Mutations in an antibody Fv modelled against DsrE

The target is the sulfur reduction protein DsrE from Rhodocyclus. The site is a largely helical surface, with contributions from nearby loops. All structures are computed, and effects on binding are judged from those models rather than measured.

Target sequence: MQSVLIIVNAPACAGEGIANALQLATAILHQQRETVNLRLYFMSGSLAGCCDAQGNMRASAQVSLQDLVRQGAQLVFCSTHAQATLSAARVHGAGVGSLASLAEWTLAADKVVCF

Starting Fv: VH: QVQLVESGAEVKKPGSSVKVSCKASGGLSDINALSWVRQAPGQGPEWMGGIMLRLGIPKYAPKFQGRVTITADDFAGTVYMELSSLRSEDTAMYYCAKLRPFFLTFGMDVWGKGTTVTVSS VL: QSVLTQPPSVSAAPGQKVTISCSGSSSDIGDAVVSWYQQLPGTAPKLLIYDDDERASGIPDRFSGSKSGTSATLGITGLQTGDEADYYCGTLGGIVPYLVVFGGGTKLTVL

The predicted pose of the binder on its target:
Amino acid sequence: MQSVLIIVNAPACAGEGIANALQLATAILHQQRETVNLRLYFMSGSLAGCCDAQGNMRASAQVSLQDLVRQGAQLVFCSTHAQATLSAARVHGAGVGSLASLAEWTLAADKVVCF
Amino acid sequence: QVQLVESGAEVKKPGSSVKVSCKASGGLSDINALSWVRQAPGQGPEWMGGIMLRLGIPKYAPKFQGRVTITADDFAGTVYMELSSLRSEDTAMYYCAKLRPFFLTFGMDVWGKGTTVTVSS
Amino acid sequence: QSVLTQPPSVSAAPGQKVTISCSGSSSDIGDAVVSWYQQLPGTAPKLLIYDDDERASGIPDRFSGSKSGTSATLGITGLQTGDEADYYCGTLGGIVPYLVVFGGGTKLTVL
């Protein structure tokens, strides 16, 4: 079983990184669901375009992330940003992690892709 | 804003197939997903399927699985929908519609004017 | 295929308010993203509301959307005769599977 880690960074410009990351995740699950262990790690600021002014995750983002979890992807939000706990609460089955957990996932991955 | 133009109206016999095209002004590169929706006379819209254009992945409603094929030609800037084994119940207006471009948001924000497919003996 | 339930018709006088409901299962509404469309006679549907409660570009603020539990609601205030149309809800429950479901529609009459 091949492991793939997608790291989602804060965007240099509005929103494109997370949209591309989710599209790659979708393509991987479409082609290789039963042969790939897919993990997504969301860095501080990576969800800035996915939340309203109050920090609540928009419905489209929540549904998209929840769909990836239902398809077997593991999602973790970095604990160093204010939205991590709120995001994990909105996406059932997602976790909150640290830089130590990111290091662990990076060392375990066969492939790492950053957005 | 992109415009979507479906191919012309068609009259078909039961058991045949129809292939409807949807041409996007400015091509497909800025469109994340495009759907086909039909509407029989006096009825509400019915989603037939769509294609995630950047991924090349078609998706079909369970009712149409096995009868519908959706493909894209990036060079022509066109998406096609082919519906096979036509029945009189397939008589409807057929629309193409694009989804909003950002973060796979839901809302079909641009619709073609539609094209009629009539199935009669 | 799942069907979203809407009242077949509603009516109100100009200047009044109406609401149009859209109900379904938790998988059709509660866990999904809802959009609303207006269809004037002889035309294609037009997007009013996306992502449960966001107005599409050019849609006046007298149109609003909300979602609670297994029900979504389109609100229209300050009714005008030009609002007479068919109104549809639509849902998207995920990207994989990518499945869109529409309601049967509500005919709004402005009396």

Antibody residues are labelled HC (heavy chain) or LC (light chain) and numbered sequentially along each chain; residues without a chain label belong to the target. At the start, the HC loops meet the stretch from I18 to H30, along with C50, while the LC loops lie mainly along A59 to Q71. Each mutant is made from, and compared with, the best design so far, called the incumbent.

(1) HC R to K at position 54 is paired with LC D to Y at position 31. The arginine hydrogen-bonds to N20 and rests against Q23; the aspartate grazes V63. Predicted binding worsens sharply, and the incumbent stays. No reliable complex emerges, so whether the shorter lysine or the bulky tyrosine is responsible is unknown.

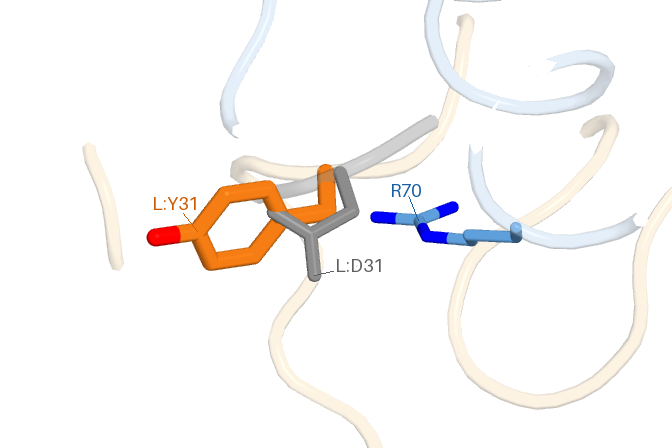
LC D to Y at position 31 near R70, overlaid on the earlier pose, with the old side chain gray, the new one orange and target residues blue. Throughout, dashed lines are the polar contacts of just the one model drawn; the text goes by what most predictions agree on, which may be fewer bonds.

(2) HC T to E at position 105 accompanies LC L to V at position 92. The old residues only brush S60 and V63, respectively. The pair improves predicted binding and becomes the incumbent. HC E105 forms a salt bridge with R58, and HC F106 settles against S60, although hydrogen bonds to S60 and D67 are lost elsewhere. Charge pairing may help, but neither mutation is tested alone.

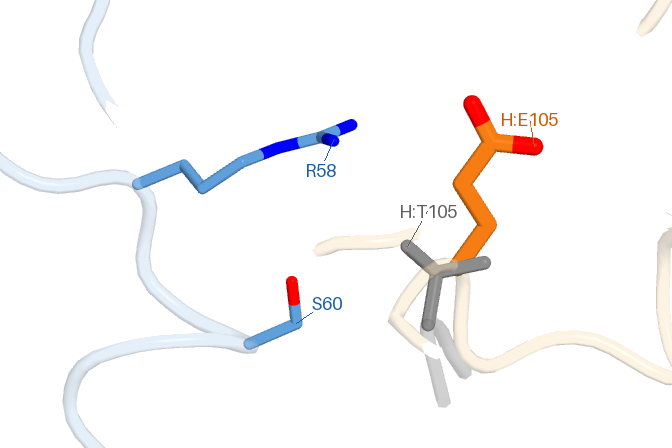
HC T to E at position 105, with R58 and S60.

(3) Next come HC L to I at position 104 and LC I to D at position 29. The leucine packs against L22 and hydrogen-bonds to S60 through the backbone; LC I29 makes no lasting target contact. Here, modelled binding gets worse, and both are discarded. HC I104 keeps the hydrogen bond, while HC F103 takes over L22. An aspartate in place of a probably inward-facing isoleucine may unsettle the LC loop.

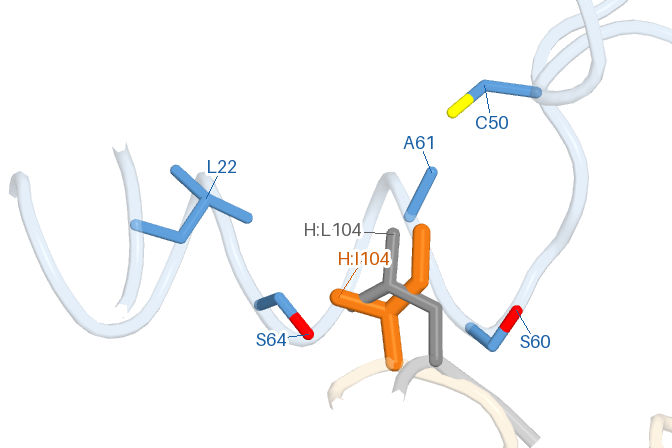
HC L to I at position 104, with L22, S60 and A61.

(4) This mutant carries HC M to F at position 52 and LC P to D at position 97. The methionine skims Q23 and T26, and the proline has no stable contact. The mutant is predicted to bind more avidly than the incumbent, which it replaces. LC D97 makes a backbone hydrogen bond to D67, LC V96 gains packing on T26 and L29, and HC F52 stays clear of the target. Removing proline frees a backbone amide, which plausibly helps the loop seat itself.

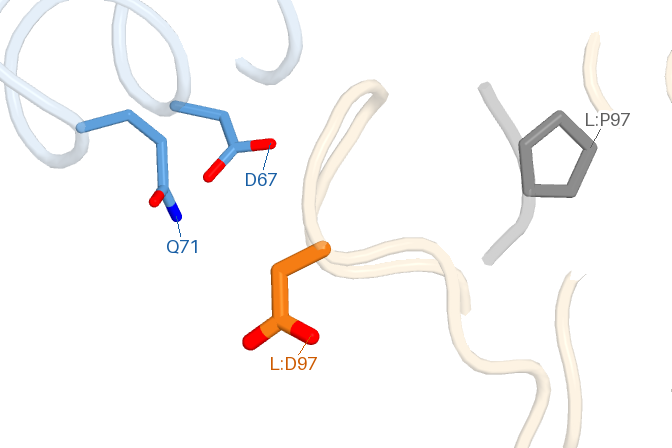
LC P to D at position 97, with D67 and Q71, the old binder overlaid on the new pose.

(5) The LC takes V to I at position 33 and I to R at position 95. The valine sits against A59, S60 and V63; the isoleucine packs on S64, with a backbone hydrogen bond to D67. Computed binding falls steeply, and the mutant is dropped. No dependable pose is found. Both side chains grow at close contacts, so crowding is one possible cause.

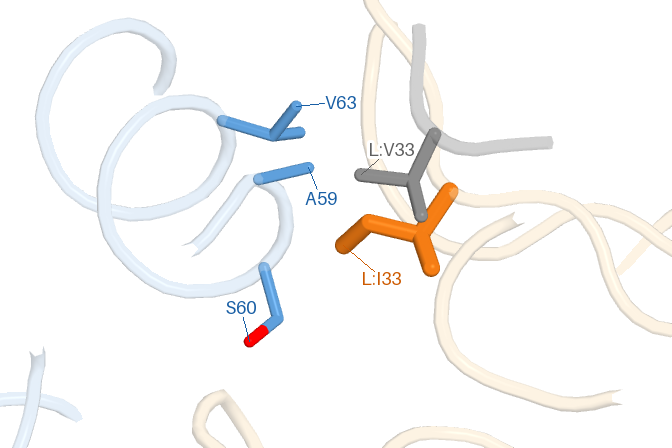
LC V to I at position 33, with A59, S60 and V63.

(6) HC R to Y at position 54 comes with LC V to K at position 96. The arginine hydrogen-bonds to N20; the valine contacts T26, L29 and Q71, and its backbone bonds to D67. These mutations severely impair predicted binding and are not kept. The model cannot place the Fv with confidence. A charged lysine probably suits the partly nonpolar valine site poorly, though the tyrosine may contribute.

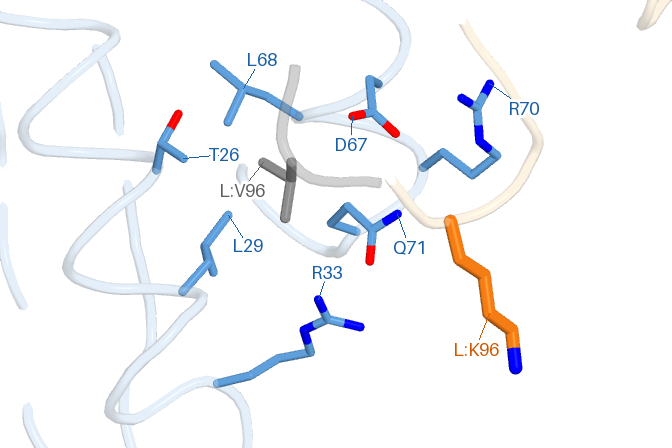
LC V to K at position 96, overlaid on the earlier pose, with T26, L29, D67 and Q71.

(7) LC D to G at position 52 joins LC I to V at position 95. The aspartate grazes A59, while the isoleucine contacts S64 and D67. With this pair, predicted binding gets worse, so the incumbent remains. LC V95 keeps both contacts, and the glycine makes none that persists. These small differences do not explain the decline.

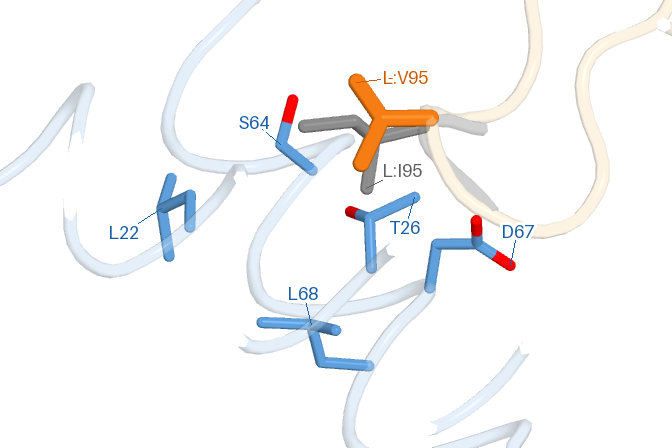
LC I to V at position 95, with S64, D67 and L68.

(8) HC E to T at position 105 and LC V to L at position 92 reverse mutant 2. The glutamate pairs with R58, and the valine brushes V63. This mutant is expected to bind about as well as the incumbent, which is retained. The salt bridge disappears, as does HC packing on S60 and A61. In this background, the charge pair appears dispensable.

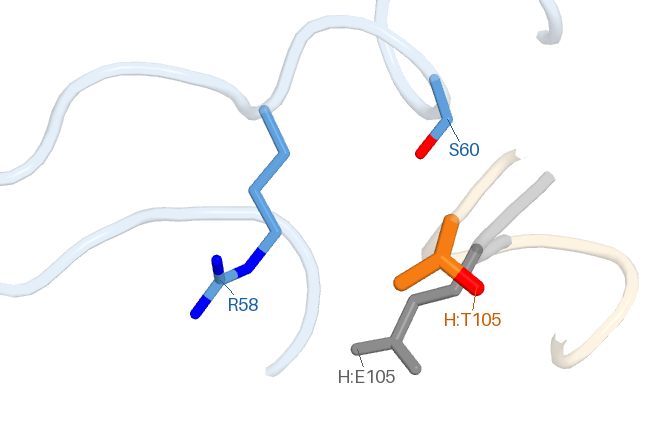
HC E to T at position 105, with R58 and S60.

(9) HC F to Y at position 102 is combined with LC D to V at position 52. The phenylalanine lightly touches G15, A19, G49, C50 and R58; the aspartate skims A59. Predicted binding holds, and the incumbent is unchanged. HC Y102 packs on A19, while LC V52 still only grazes A59. Both positions seem peripheral enough to accept these changes.

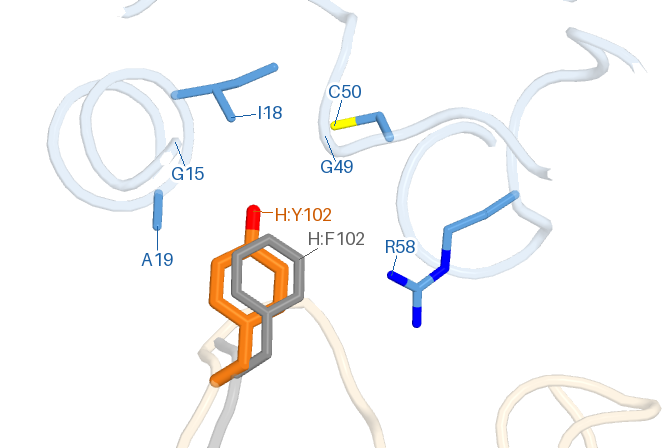
HC F to Y at position 102, with A19, C50 and R58.

(10) The mutations are HC F to G at position 103 and LC V to T at position 33. The ring lies against A19, L22 and Q23, and the valine against A59, S60 and V63. Together the mutations impair computed binding and are set aside. LC T33 preserves the valine's contacts, but HC G103 scarcely reaches A19, and the R58 salt bridge is lost. Removing the ring's broad nonpolar surface is the likelier cause.

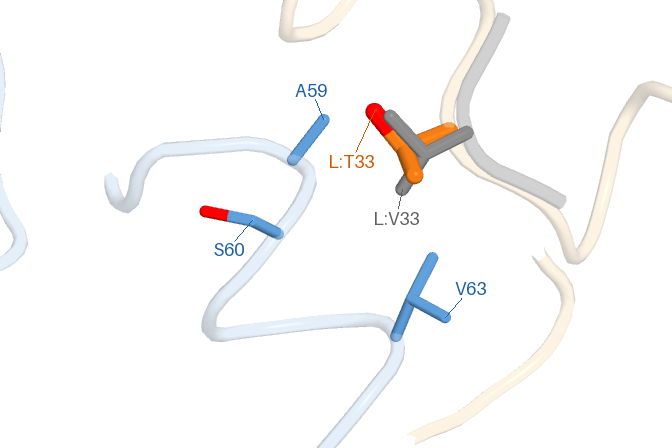
LC V to T at position 33, with A59, S60 and V63.

(11) HC F to Y at position 106 accompanies LC D to G at position 97. The phenylalanine rests on S60, and the aspartate's backbone bonds to D67. Here, predicted binding stays where it was, as does the incumbent. HC Y106 adds a hydrogen bond to S64 without evident benefit. LC G97 retains the D67 bond, suggesting that the backbone matters more than the side chain at this position.

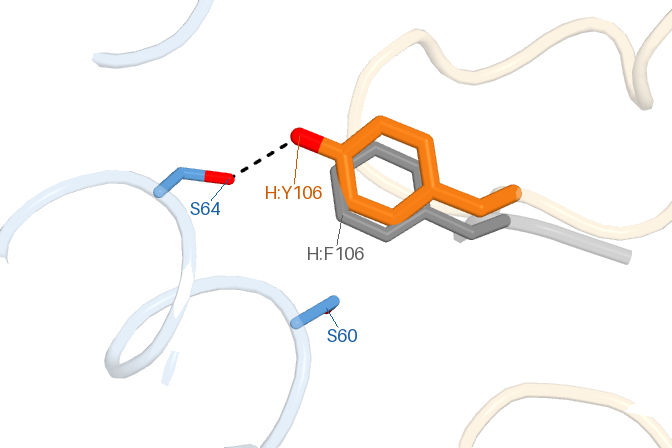
HC F to Y at position 106, with S60 and S64.

(12) The LC receives G to Y at position 94 and V to N at position 96. The glycine skims V63 and D67; the valine contacts T26, L29, D67 and Q71. The mutant is predicted to bind far less avidly than the incumbent and is rejected. No credible complex results. The loop may need glycine's flexibility, valine's nonpolar surface, or both.

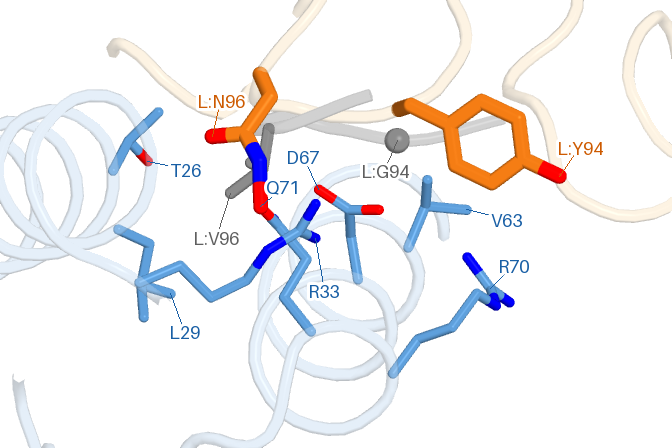
LC G to Y at position 94 and V to N at position 96, with T26, L29, V63 and D67.

(13) HC L to S at position 104 is paired with LC G to K at position 94. The leucine packs on L22 and A61, with a backbone bond to S60; the glycine lies beside V63 and D67. Predicted binding worsens greatly, and neither is kept. The pose is too uncertain to read. Serine gives up hydrophobic bulk, and lysine may crowd the loop; either could be enough.

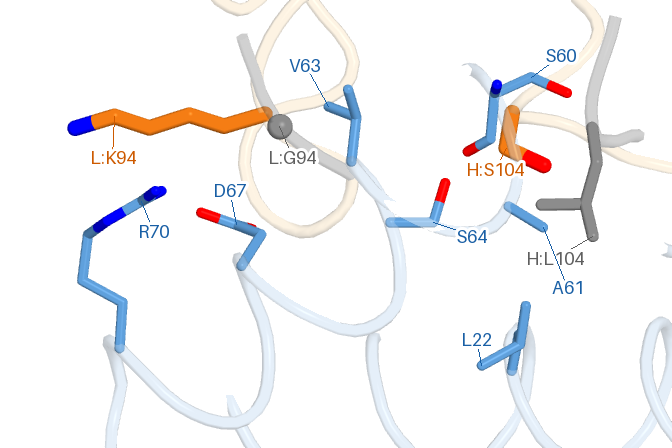
HC L to S at position 104 and LC G to K at position 94, with L22, A61, V63 and D67.

(14) The HC takes L to P at position 55 and F to Y at position 103. The leucine contacts Q23, and the phenylalanine A19, L22 and Q23. This pair does not move modelled binding, and the incumbent stands. HC Y103 keeps the ring's contacts, consistent with either aromatic serving. HC P55 only brushes A27, and HC R54 loses its bond to N20, which therefore seems inessential.

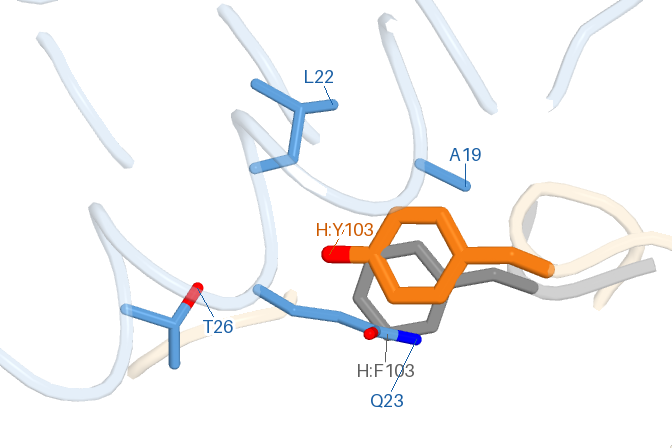
HC F to Y at position 103, with A19, L22 and Q23.

(15) HC L to I at position 104 returns, now with LC A to F at position 32. The leucine contacts L22, S60 and A61; the alanine grazes V63. Predicted binding gets better, and this mutant becomes the incumbent. HC I104 packs on S60 and A61, while LC F32 remains marginal at V63. The contacts offer no clear explanation. The contrast with mutant 3 suggests that isoleucine's effect depends on its partner mutation or background.

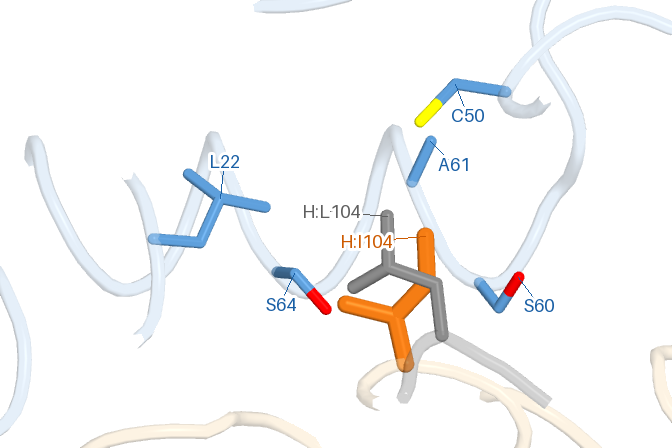
HC L to I at position 104, with L22, S60 and A61.

(16) The HC receives I to W at position 57 and F to S at position 103. The isoleucine packs on A27 and H30, and the phenylalanine on L22 and Q23. The mutant is predicted to bind less avidly than the incumbent and is discarded. HC W57 extends to Q31, but HC S103 only skims A19 and Q23, and packing on T26, L29 and L68 is lost elsewhere. As in mutant 10, the missing ring is the probable cost.

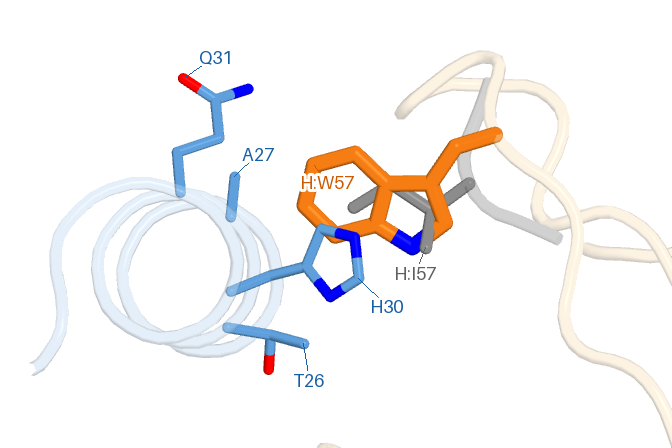
HC I to W at position 57, with A27, H30 and Q31.

(17) HC I to T at position 57 comes with LC V to H at position 96. The isoleucine rests on A27 and H30; the valine contacts T26, L29, D67 and Q71. Computed binding deteriorates markedly, and the incumbent stays. No trustworthy pose is obtained. Like lysine and asparagine, histidine may be too large or polar for the valine's site, although each is tested alongside another mutation.

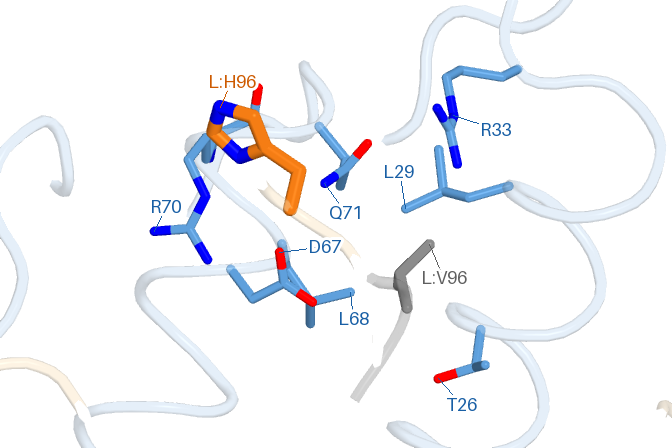
LC V to H at position 96, overlaid on the earlier pose, with T26, L29, D67 and Q71.

The best design overall is mutant 15, which also carries the mutations of mutants 2 and 4. It is predicted to bind far better than the starting Fv, with moderate confidence in the modelled interface.

Final Fv: VH: QVQLVESGAEVKKPGSSVKVSCKASGGLSDINALSWVRQAPGQGPEWMGGIFLRLGIPKYAPKFQGRVTITADDFAGTVYMELSSLRSEDTAMYYCAKLRPFFIEFGMDVWGKGTTVTVSS VL: QSVLTQPPSVSAAPGQKVTISCSGSSSDIGDFVVSWYQQLPGTAPKLLIYDDDERASGIPDRFSGSKSGTSATLGITGLQTGDEADYYCGTVGGIVDYLVVFGGGTKLTVL

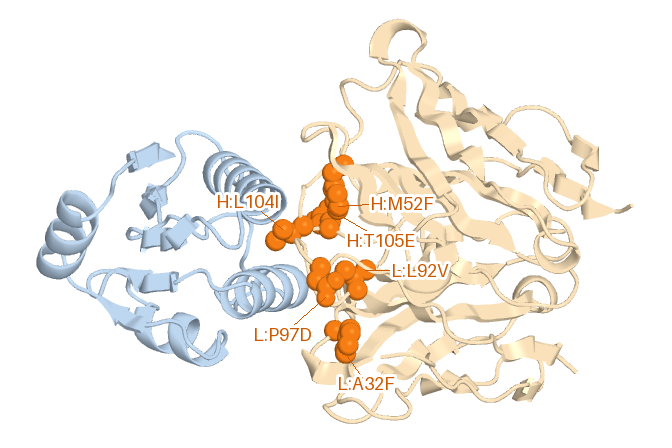
The final complex, with the target pale blue, the Fv pale orange and side chains that differ from the start as orange spheres.

The predictions favor nonpolar packing on both helical stretches, supported by backbone hydrogen bonds. They favor an aromatic ring at HC 103 against L22 and Q23, leucine or isoleucine at HC 104 beside A61, and valine at LC 33 against S60 and V63. In the third LC loop they favor glycine at 94, isoleucine at 95, valine at 96 against T26 and L29, and a non-proline residue at 97, with the backbone bonding to D67. Glutamate at HC 105 complements R58 but appears optional, and tyrosine is tolerated at HC 102 and 106. Because every mutant changes two residues, the cautions are inferences: avoid small residues at HC 103 and 104, bulk at LC 94, and larger polar or charged side chains at LC 95 and 96.